Mutating a nanobody against UPF0235 protein HKL85_03185

The target is UPF0235 protein HKL85_03185, from Actinomycetota: MHHEQITIGVHVHPGSRHPGVGGVHGSSLVVRVAPRAVDGAANEGVLLAIAQAFDLRRHEVNFMRVTRSREKVIQLRGDAAMLTKRFEELCGARD

The starting nanobody, numbered sequentially along its chain, is: EVQLVESGGGLVQAGGSLRLSCVASGITLRRRATAWYRQPPGNERDWVATIVRDVTFYADSVKGRFTVSRDNAKNTLYLQMNSLEPEDTATYYCWDSRDDIWGQGTLVTVSS

Folding the sequences together gives this model.
Amino acid sequence: MHHEQITIGVHVHPGSRHPGVGGVHGSSLVVRVAPRAVDGAANEGVLLAIAQAFDLRRHEVNFMRVTRSREKVIQLRGDAAMLTKRFEELCGARD
Amino acid sequence: EVQLVESGGGLVQAGGSLRLSCVASGITLRRRATAWYRQPPGNERDWVATIVRDVTFYADSVKGRFTVSRDNAKNTLYLQMNSLEPEDTATYYCWDSRDDIWGQGTLVTVSS
């Protein structure tokens, strides 16, 4: 059944020359995006990057609340086993 | 040989508590996504809780009542189940995501 969901913490690095998803900052998954974190383009970039990294559709990835903080809380909808396995892989990808 | 062995199941009255254990051998649980699932009688296996590194995730139906944890020194996954309801009756399995390995299960029966 794929109407499950998880909520993950994400630490955003805006203005990055090397966009990508991987590694940890504390317990948060690190997301690097090119846009600066001064408008909605950066927030959309984060959601698209996460959707791609978790192999989800864009509508399956949402902020739990929209903030200006680099620490974001993001809901992922999908199979919990697949999502948590992918979360582990991405957290360990850098270093 | 890789094994996951669950224990701690049994018969308990509604409102009661149980702690399940899952001892791993042949693999090290640290840094792995490891999870509890349950299969109610006559139904499909449902996700209960997962721990990845130090982050925990819960199905909505158990949030606030169940706690997943891991003891790295004992290579053991735990599920603390509080405020048990008859709907929690199921065989509980632990699961290791990397090797897609399941334990044999431990039966929990919650009576009204």
């Amino acid at each position: 059944m794929h109407h499950e969901q998880i909520t993950i913490g994400v630490h955003v690095h805006p203005g990055s020359r090397h966009p990508g998803v991987g590694g940890v900052h504390g317990s948060s998954l690190v997301v690097r995006v090119a846009p600066r974190a001064v408008d909605g383009a950066a927030n959309e970039g984060v959601l698209l990057a996460i959707a791609q990294a978790f192999d989800l559709r864009r509508h399956e990835v949402n902020f739990m609340r929209v903030t200006r903080s680099r620490e974001k809380v993001i809901q992922l909808r999908g199979d919990a086993a697949m999502l948590t396995k992918r979360f582990e892989e991405l957290c360990g990808a850098r270093d | 040989e890789v094994q996951l062995v669950e224990s701690g199941g049994g018969l308990v009255q509604a409102g009661g508590s149980l702690r399940l254990s899952c001892v791993a051998s042949g693999i090290t649980l640290r840094r792995r996504a490891t999870a509890w699932y349950r299969q109610p009688p006559g139904n499909e296996r449902d996700w209960v809780a997962t721990i990845v590194r130090d982050v925990t995730f819960y199905a909505d139906s158990v949030k606030g009542r169940f706690t997943v944890s891991r003891d790295n020194a004992k290579n053991t996954l735990y599920l603390q189940m509080n405020s048990l309801e008859p709907e929690d009756t199921a065989t509980y399995y632990c699961w290791d995501s990397r090797d897609d390995i399941w334990g044999q299960g431990t039966l929990v029966t919650v009576s009204s």

All structures and outcomes here are computer predictions, not measurements.

Q: What do Arg53Gln and Val55Ile do in the binder's CDR2 loop?

A: The variant ranks far below the starting design. Arg53 originally rests against target Cys91, and Val55 against target Phe87. The mutated binder has no reliable pose, and neither mutation can be blamed alone.

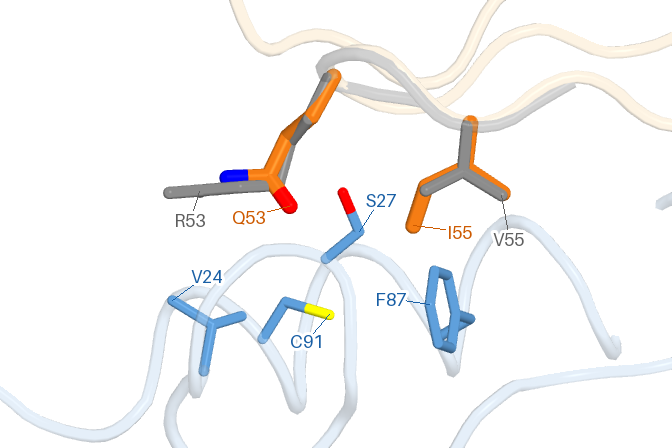
Arg53Gln and Val55Ile overlaid on the earlier pose, with old side chains gray, new ones orange, and target Val24, Ser27, Phe87 and Cys91 blue. Here and below, any dashes link polar atoms that lie close in one sampled model; only those that persist from model to model count as bonds in the text.

Q: How about Val52Thr in CDR2 with Arg98Lys in CDR3?

A: Predicted binding is much weaker. Val52 sits against target Phe87 and Glu88, and Arg98 forms a salt bridge with that glutamate. Threonine keeps valine's shape and lysine keeps arginine's charge, yet the variant cannot be placed with confidence.

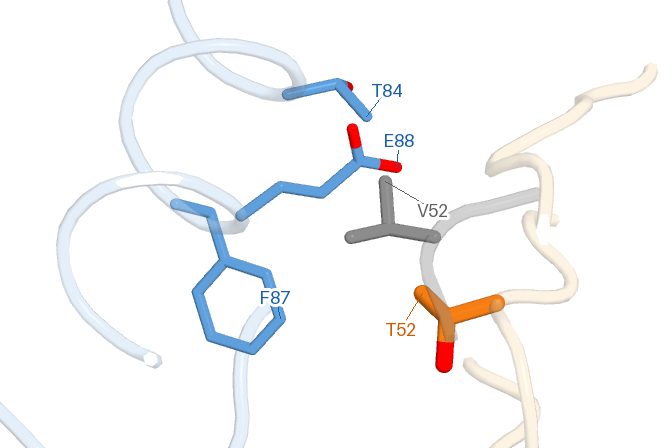
Val52Thr beside target Thr84, Phe87 and Glu88.

Q: What follows from Phe57Ser in CDR2 and Ser97Phe in CDR3?

A: A large predicted loss. Phe57 covers target Ile6, Ile8, Thr84 and Phe87, a mostly hydrophobic patch where strand meets helix, while Ser97 touches target Lys85. No dependable pose emerges, perhaps because the patch is uncovered, CDR3 is crowded, or both.

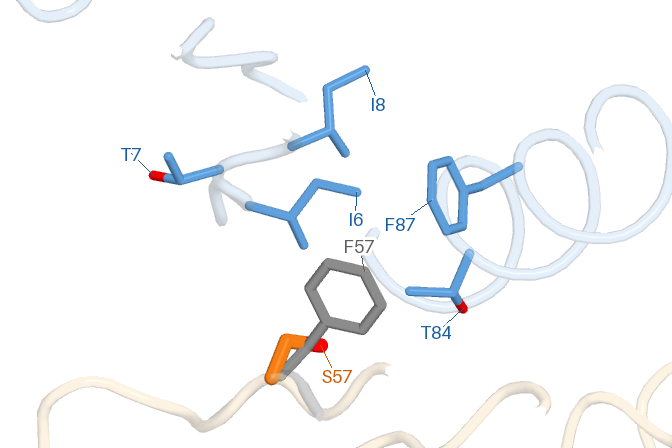
Phe57Ser overlaid on the earlier pose, near target Ile6, Ile8 and Phe87.

Q: How do Ser97Ala and Asp99Glu, both in CDR3, fare?

A: They come out ahead in the prediction and become the running best. Alanine keeps serine's contact with target Lys85, and position 99 has no steady contact before or after. Elsewhere, binder Trp47 reaches target Ile6, binder Thr50 gains a hydrogen bond to target Thr84, and binder Phe57 trades target Thr84 for Thr7. A small shift in seating may explain the gain, though neither mutation is isolated.

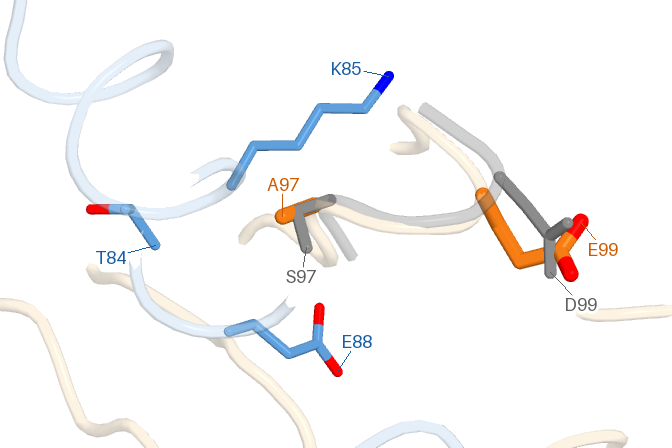
Ser97Ala and Asp99Glu with target Thr84, Lys85 and Glu88.

Q: What does Ala33Gly do in CDR1?

A: It ranks higher and is carried forward. Alanine touches target Thr84 and Glu88, and its backbone hydrogen-bonds to Glu88. Glycine keeps only that bond. Removing the methyl group may let the backbone sit more comfortably against the target helix.

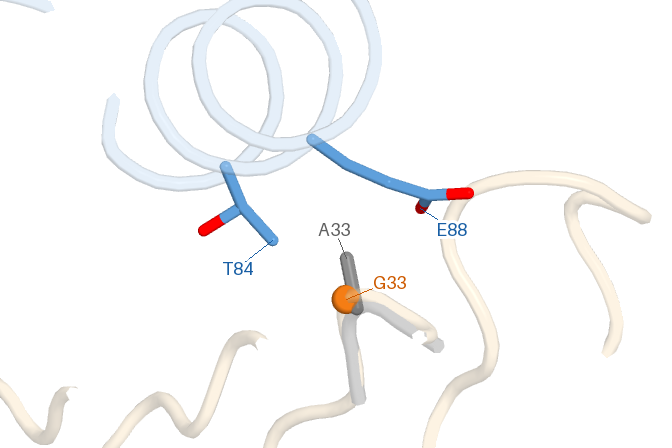
Ala33Gly beside target Thr84 and Glu88.

Q: And Arg98Trp in CDR3?

A: This falls far behind the running best in the prediction. Arginine pairs with the negative charge of target Glu88, which neutral tryptophan cannot do. That loss probably contributes to the lack of a reliable pose.

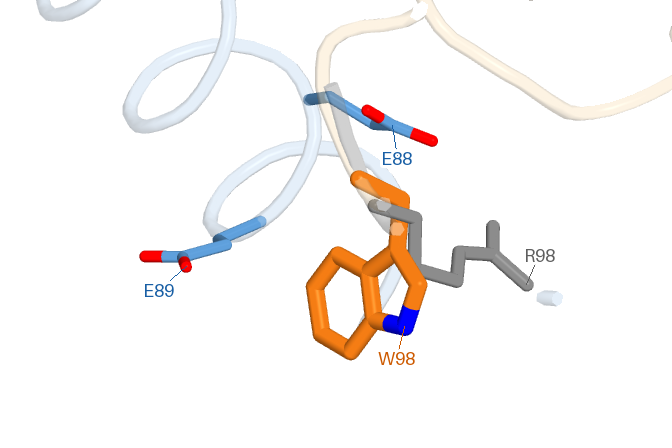
Arg98Trp near target Glu88 and Glu89.

Q: What happens with Phe57Leu in CDR2?

A: Predicted binding weakens sharply. Leucine still touches target Ile6 and Ile8 but loses phenylalanine's contact with target Phe87. Being hydrophobic seems insufficient here without the reach of an aromatic ring.

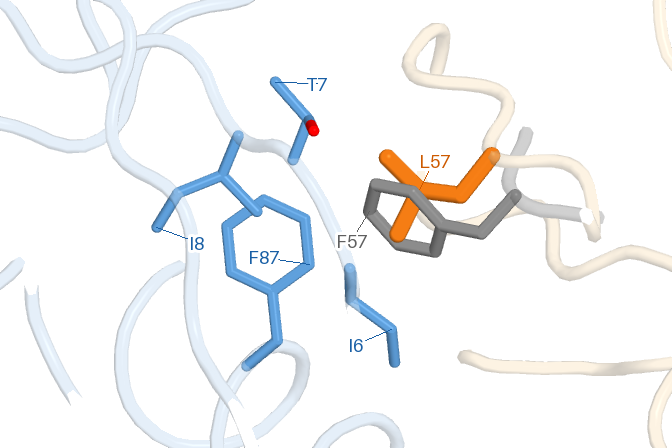
Phe57Leu with target Ile6, Thr7, Ile8 and Phe87.

Q: What about Phe57Val together with Asp100Glu in CDR3?

A: The pair ranks far lower. Valine retains target Ile6 but loses Ile8 and Phe87. Glu100 forms a salt bridge with target Lys85, where aspartate had no steady contact, and binder Val52 and Ala97 pick up target Cys91 and Thr84, respectively. These additions apparently cannot replace the ring.

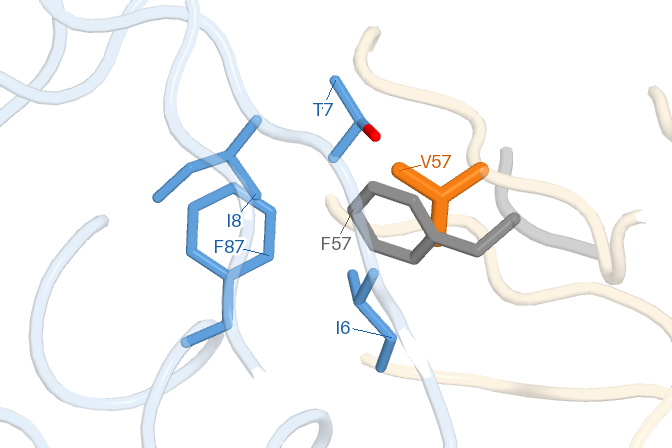
Phe57Val with target Ile6, Thr7, Ile8 and Phe87.

Q: Where do Gly33Tyr in CDR1 and Asp54Tyr in CDR2 land?

A: Far behind in the prediction. Gly33 bonds to target Glu88 through its backbone, while Asp54 has no lasting target contact. The variant's placement is uncertain. A ring at 33 may crowd the helix, but the second mutation could also matter.

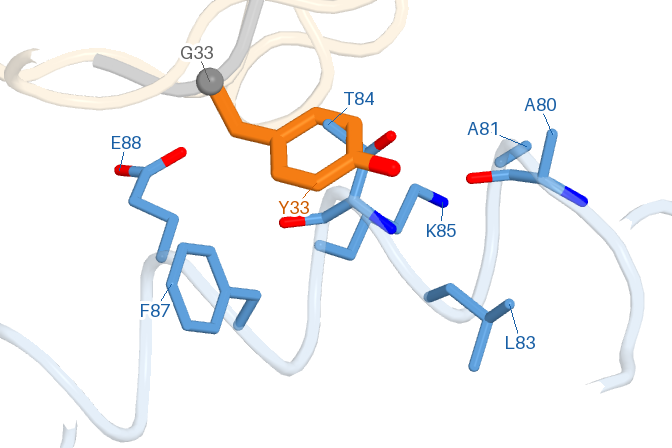
Gly33Tyr overlaid on the earlier pose, near target Thr84, Lys85, Phe87 and Glu88.

Q: What is the effect of Ala97Leu in CDR3?

A: It brings a large predicted loss. Alanine fits against target Lys85, whereas the leucine variant finds no convincing pose. There is probably room for only a small side chain here.

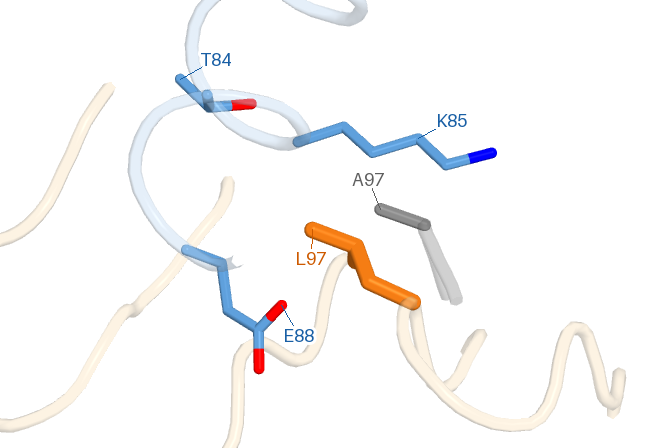
Ala97Leu beside target Thr84, Lys85 and Glu88.

Q: How does Phe57Trp fare alongside Ala97Ser, which restores the original CDR3 serine?

A: Predicted binding is stronger, making this the running best. Tryptophan keeps target Ile6, Ile8 and Phe87, adds Leu83 and Thr84, and hydrogen-bonds to the backbone of Thr7. Its larger ring system offers more surface and an NH donor that phenylalanine lacks. Ser97 still touches target Lys85 and adds a hydrogen bond to Glu88, so either mutation or both may account for the gain.

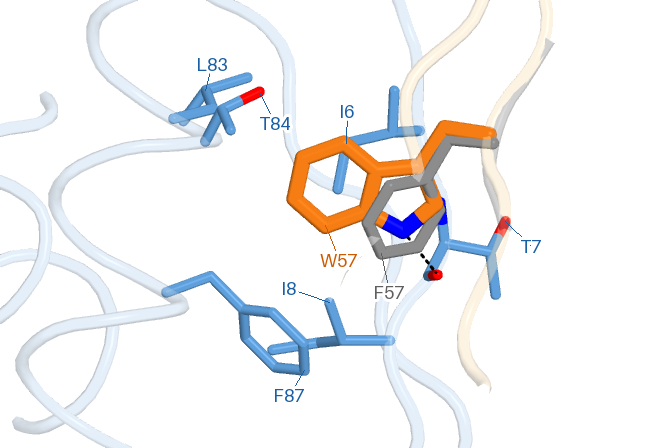
Phe57Trp among target Ile6, Thr7, Ile8, Leu83, Thr84 and Phe87.

Q: What do Arg53Met and Trp57Gln do in CDR2?

A: They rank far below the running best. Arg53 touches target Cys91 and hydrogen-bonds to its backbone, while Trp57 spans the hydrophobic patch. Methionine's side chain cannot donate that bond, and glutamine is smaller and more polar than tryptophan. Either could explain why no trustworthy pose appears.

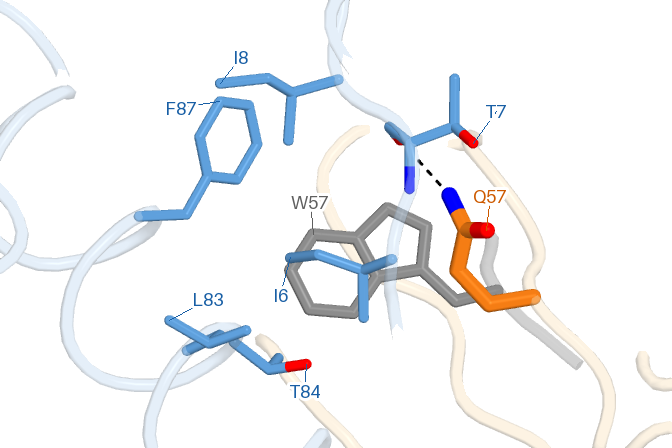
Trp57Gln near target Ile6, Ile8, Leu83 and Phe87.

Q: How about Arg32Tyr in CDR1 with Arg98Tyr in CDR3?

A: The predicted loss is large. Arg32 only grazes target Glu88, whereas Arg98 makes the salt bridge to it. The tyrosines remove both positive charges near this glutamate, and the binder's position becomes uncertain.

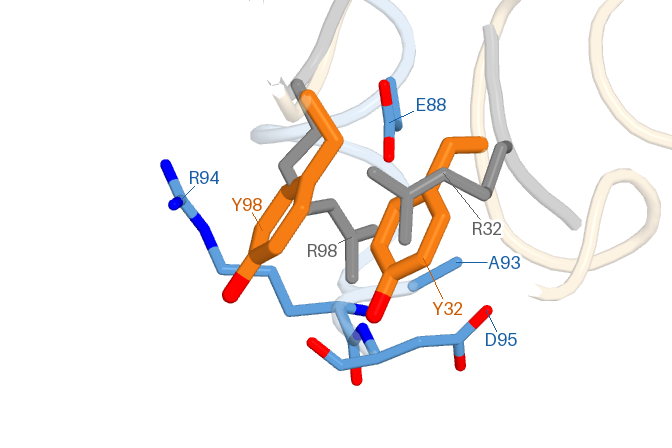
Arg32Tyr and Arg98Tyr overlaid on the earlier pose, with target Glu88, Ala93, Arg94 and Asp95.

Q: What comes of Arg31Asn in CDR1 and Asp100Trp in CDR3?

A: Much weaker predicted binding. Arg31 merely brushes target Glu88, but in the running best Asp100 now forms a salt bridge with target Lys85. Losing that pairing is a plausible cause, though the variant has no reliable pose and the mutations are not separated.

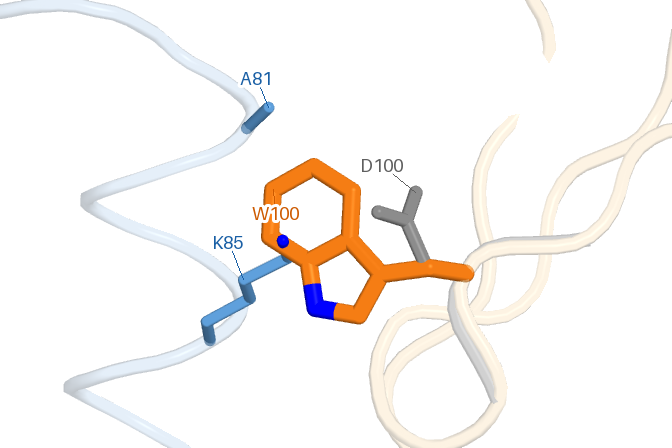
Asp100Trp overlaid on the earlier pose, near target Ala81 and Lys85.

Q: What does Arg98Tyr do on its own?

A: It ranks far lower. Tyrosine cannot reproduce the salt bridge to target Glu88, and the complex has no dependable arrangement. This mutation is therefore enough for a large predicted loss even with binder Arg32 intact.

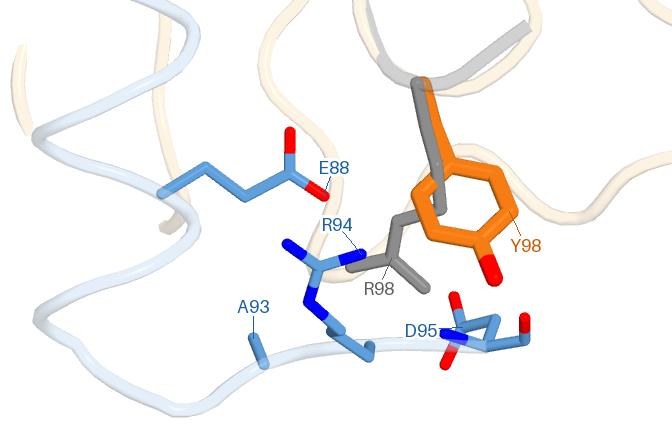
Arg98Tyr overlaid on the earlier pose, with target Glu88, Ala93, Arg94 and Asp95.

Q: And Thr50Leu with Trp57Val, both in CDR2?

A: The variant comes out far behind in the prediction. Thr50 touches and hydrogen-bonds to target Thr84, part of the patch under binder Trp57. Leucine has no hydroxyl and valine has little reach, either of which may leave the binder without a settled pose.

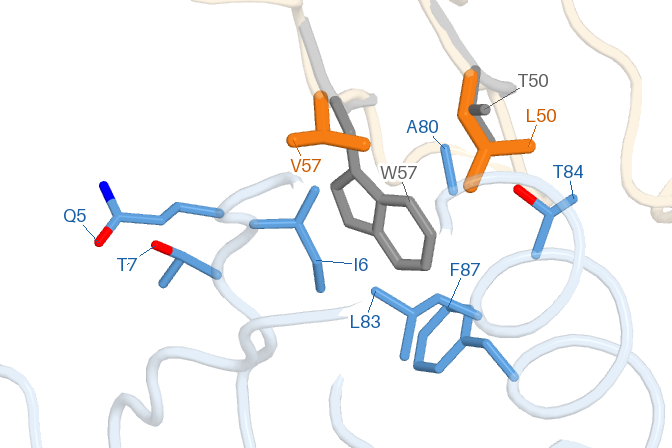
Thr50Leu and Trp57Val overlaid on the earlier pose, near target Ile6, Leu83, Thr84 and Phe87.

Q: What happens with Arg32Phe in CDR1 and Trp57Gly in CDR2?

A: Predicted binding drops steeply. Phe32 rests against target Glu88, which arginine only skimmed, but Gly57 gives up the hydrophobic patch and just grazes target Thr7. Binder Thr50 moves from target Thr84 to Ile6, losing its hydrogen bond, binder Trp47 moves from target Ile6 to Gln5, and binder Arg53 reaches target Ser27. The missing tryptophan likely outweighs these new contacts.

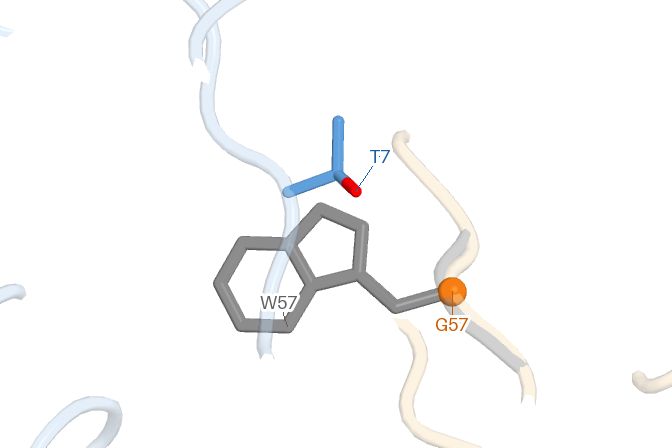
Trp57Gly near target Thr7, with the old binder overlaid on the new pose.

The best design overall is the variant made by Phe57Trp and Ala97Ser. It differs from the start by Ala33Gly, Phe57Trp and Asp99Glu, ranks far above it, and has a confidently predicted interface.

Its sequence is: EVQLVESGGGLVQAGGSLRLSCVASGITLRRRGTAWYRQPPGNERDWVATIVRDVTWYADSVKGRFTVSRDNAKNTLYLQMNSLEPEDTATYYCWDSREDIWGQGTLVTVSS

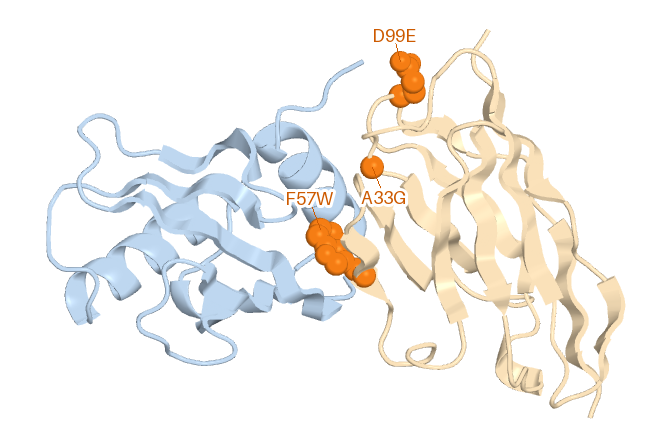
The final complex, with the target pale blue, the binder pale orange, and side chains that differ from the start as orange spheres.

Against this target, the predictions favor a large aromatic residue at binder position 57, spanning target Ile6, Ile8 and Phe87. Tryptophan also reaches target Leu83, Thr84 and the Thr7 backbone. Around it, the best design keeps hydrophobic Trp47, Val52 and Val55, with Trp95 lying along the target helix. Binder Thr50 hydrogen-bonds to target Thr84, and binder Arg53 to the backbone of target Cys91, although none of these supporting residues is tested alone.

On the charged part of the helix, the predictions favor meeting target Glu88 with arginine at binder position 98, glycine's backbone at 33, and a small residue such as serine at 97. Binder Asp100 complements target Lys85, while binder Glu99 has no evident contact role. The changes they disfavor are shrinking position 57, replacing Arg98, and adding bulk at 97 or, less certainly, at 33.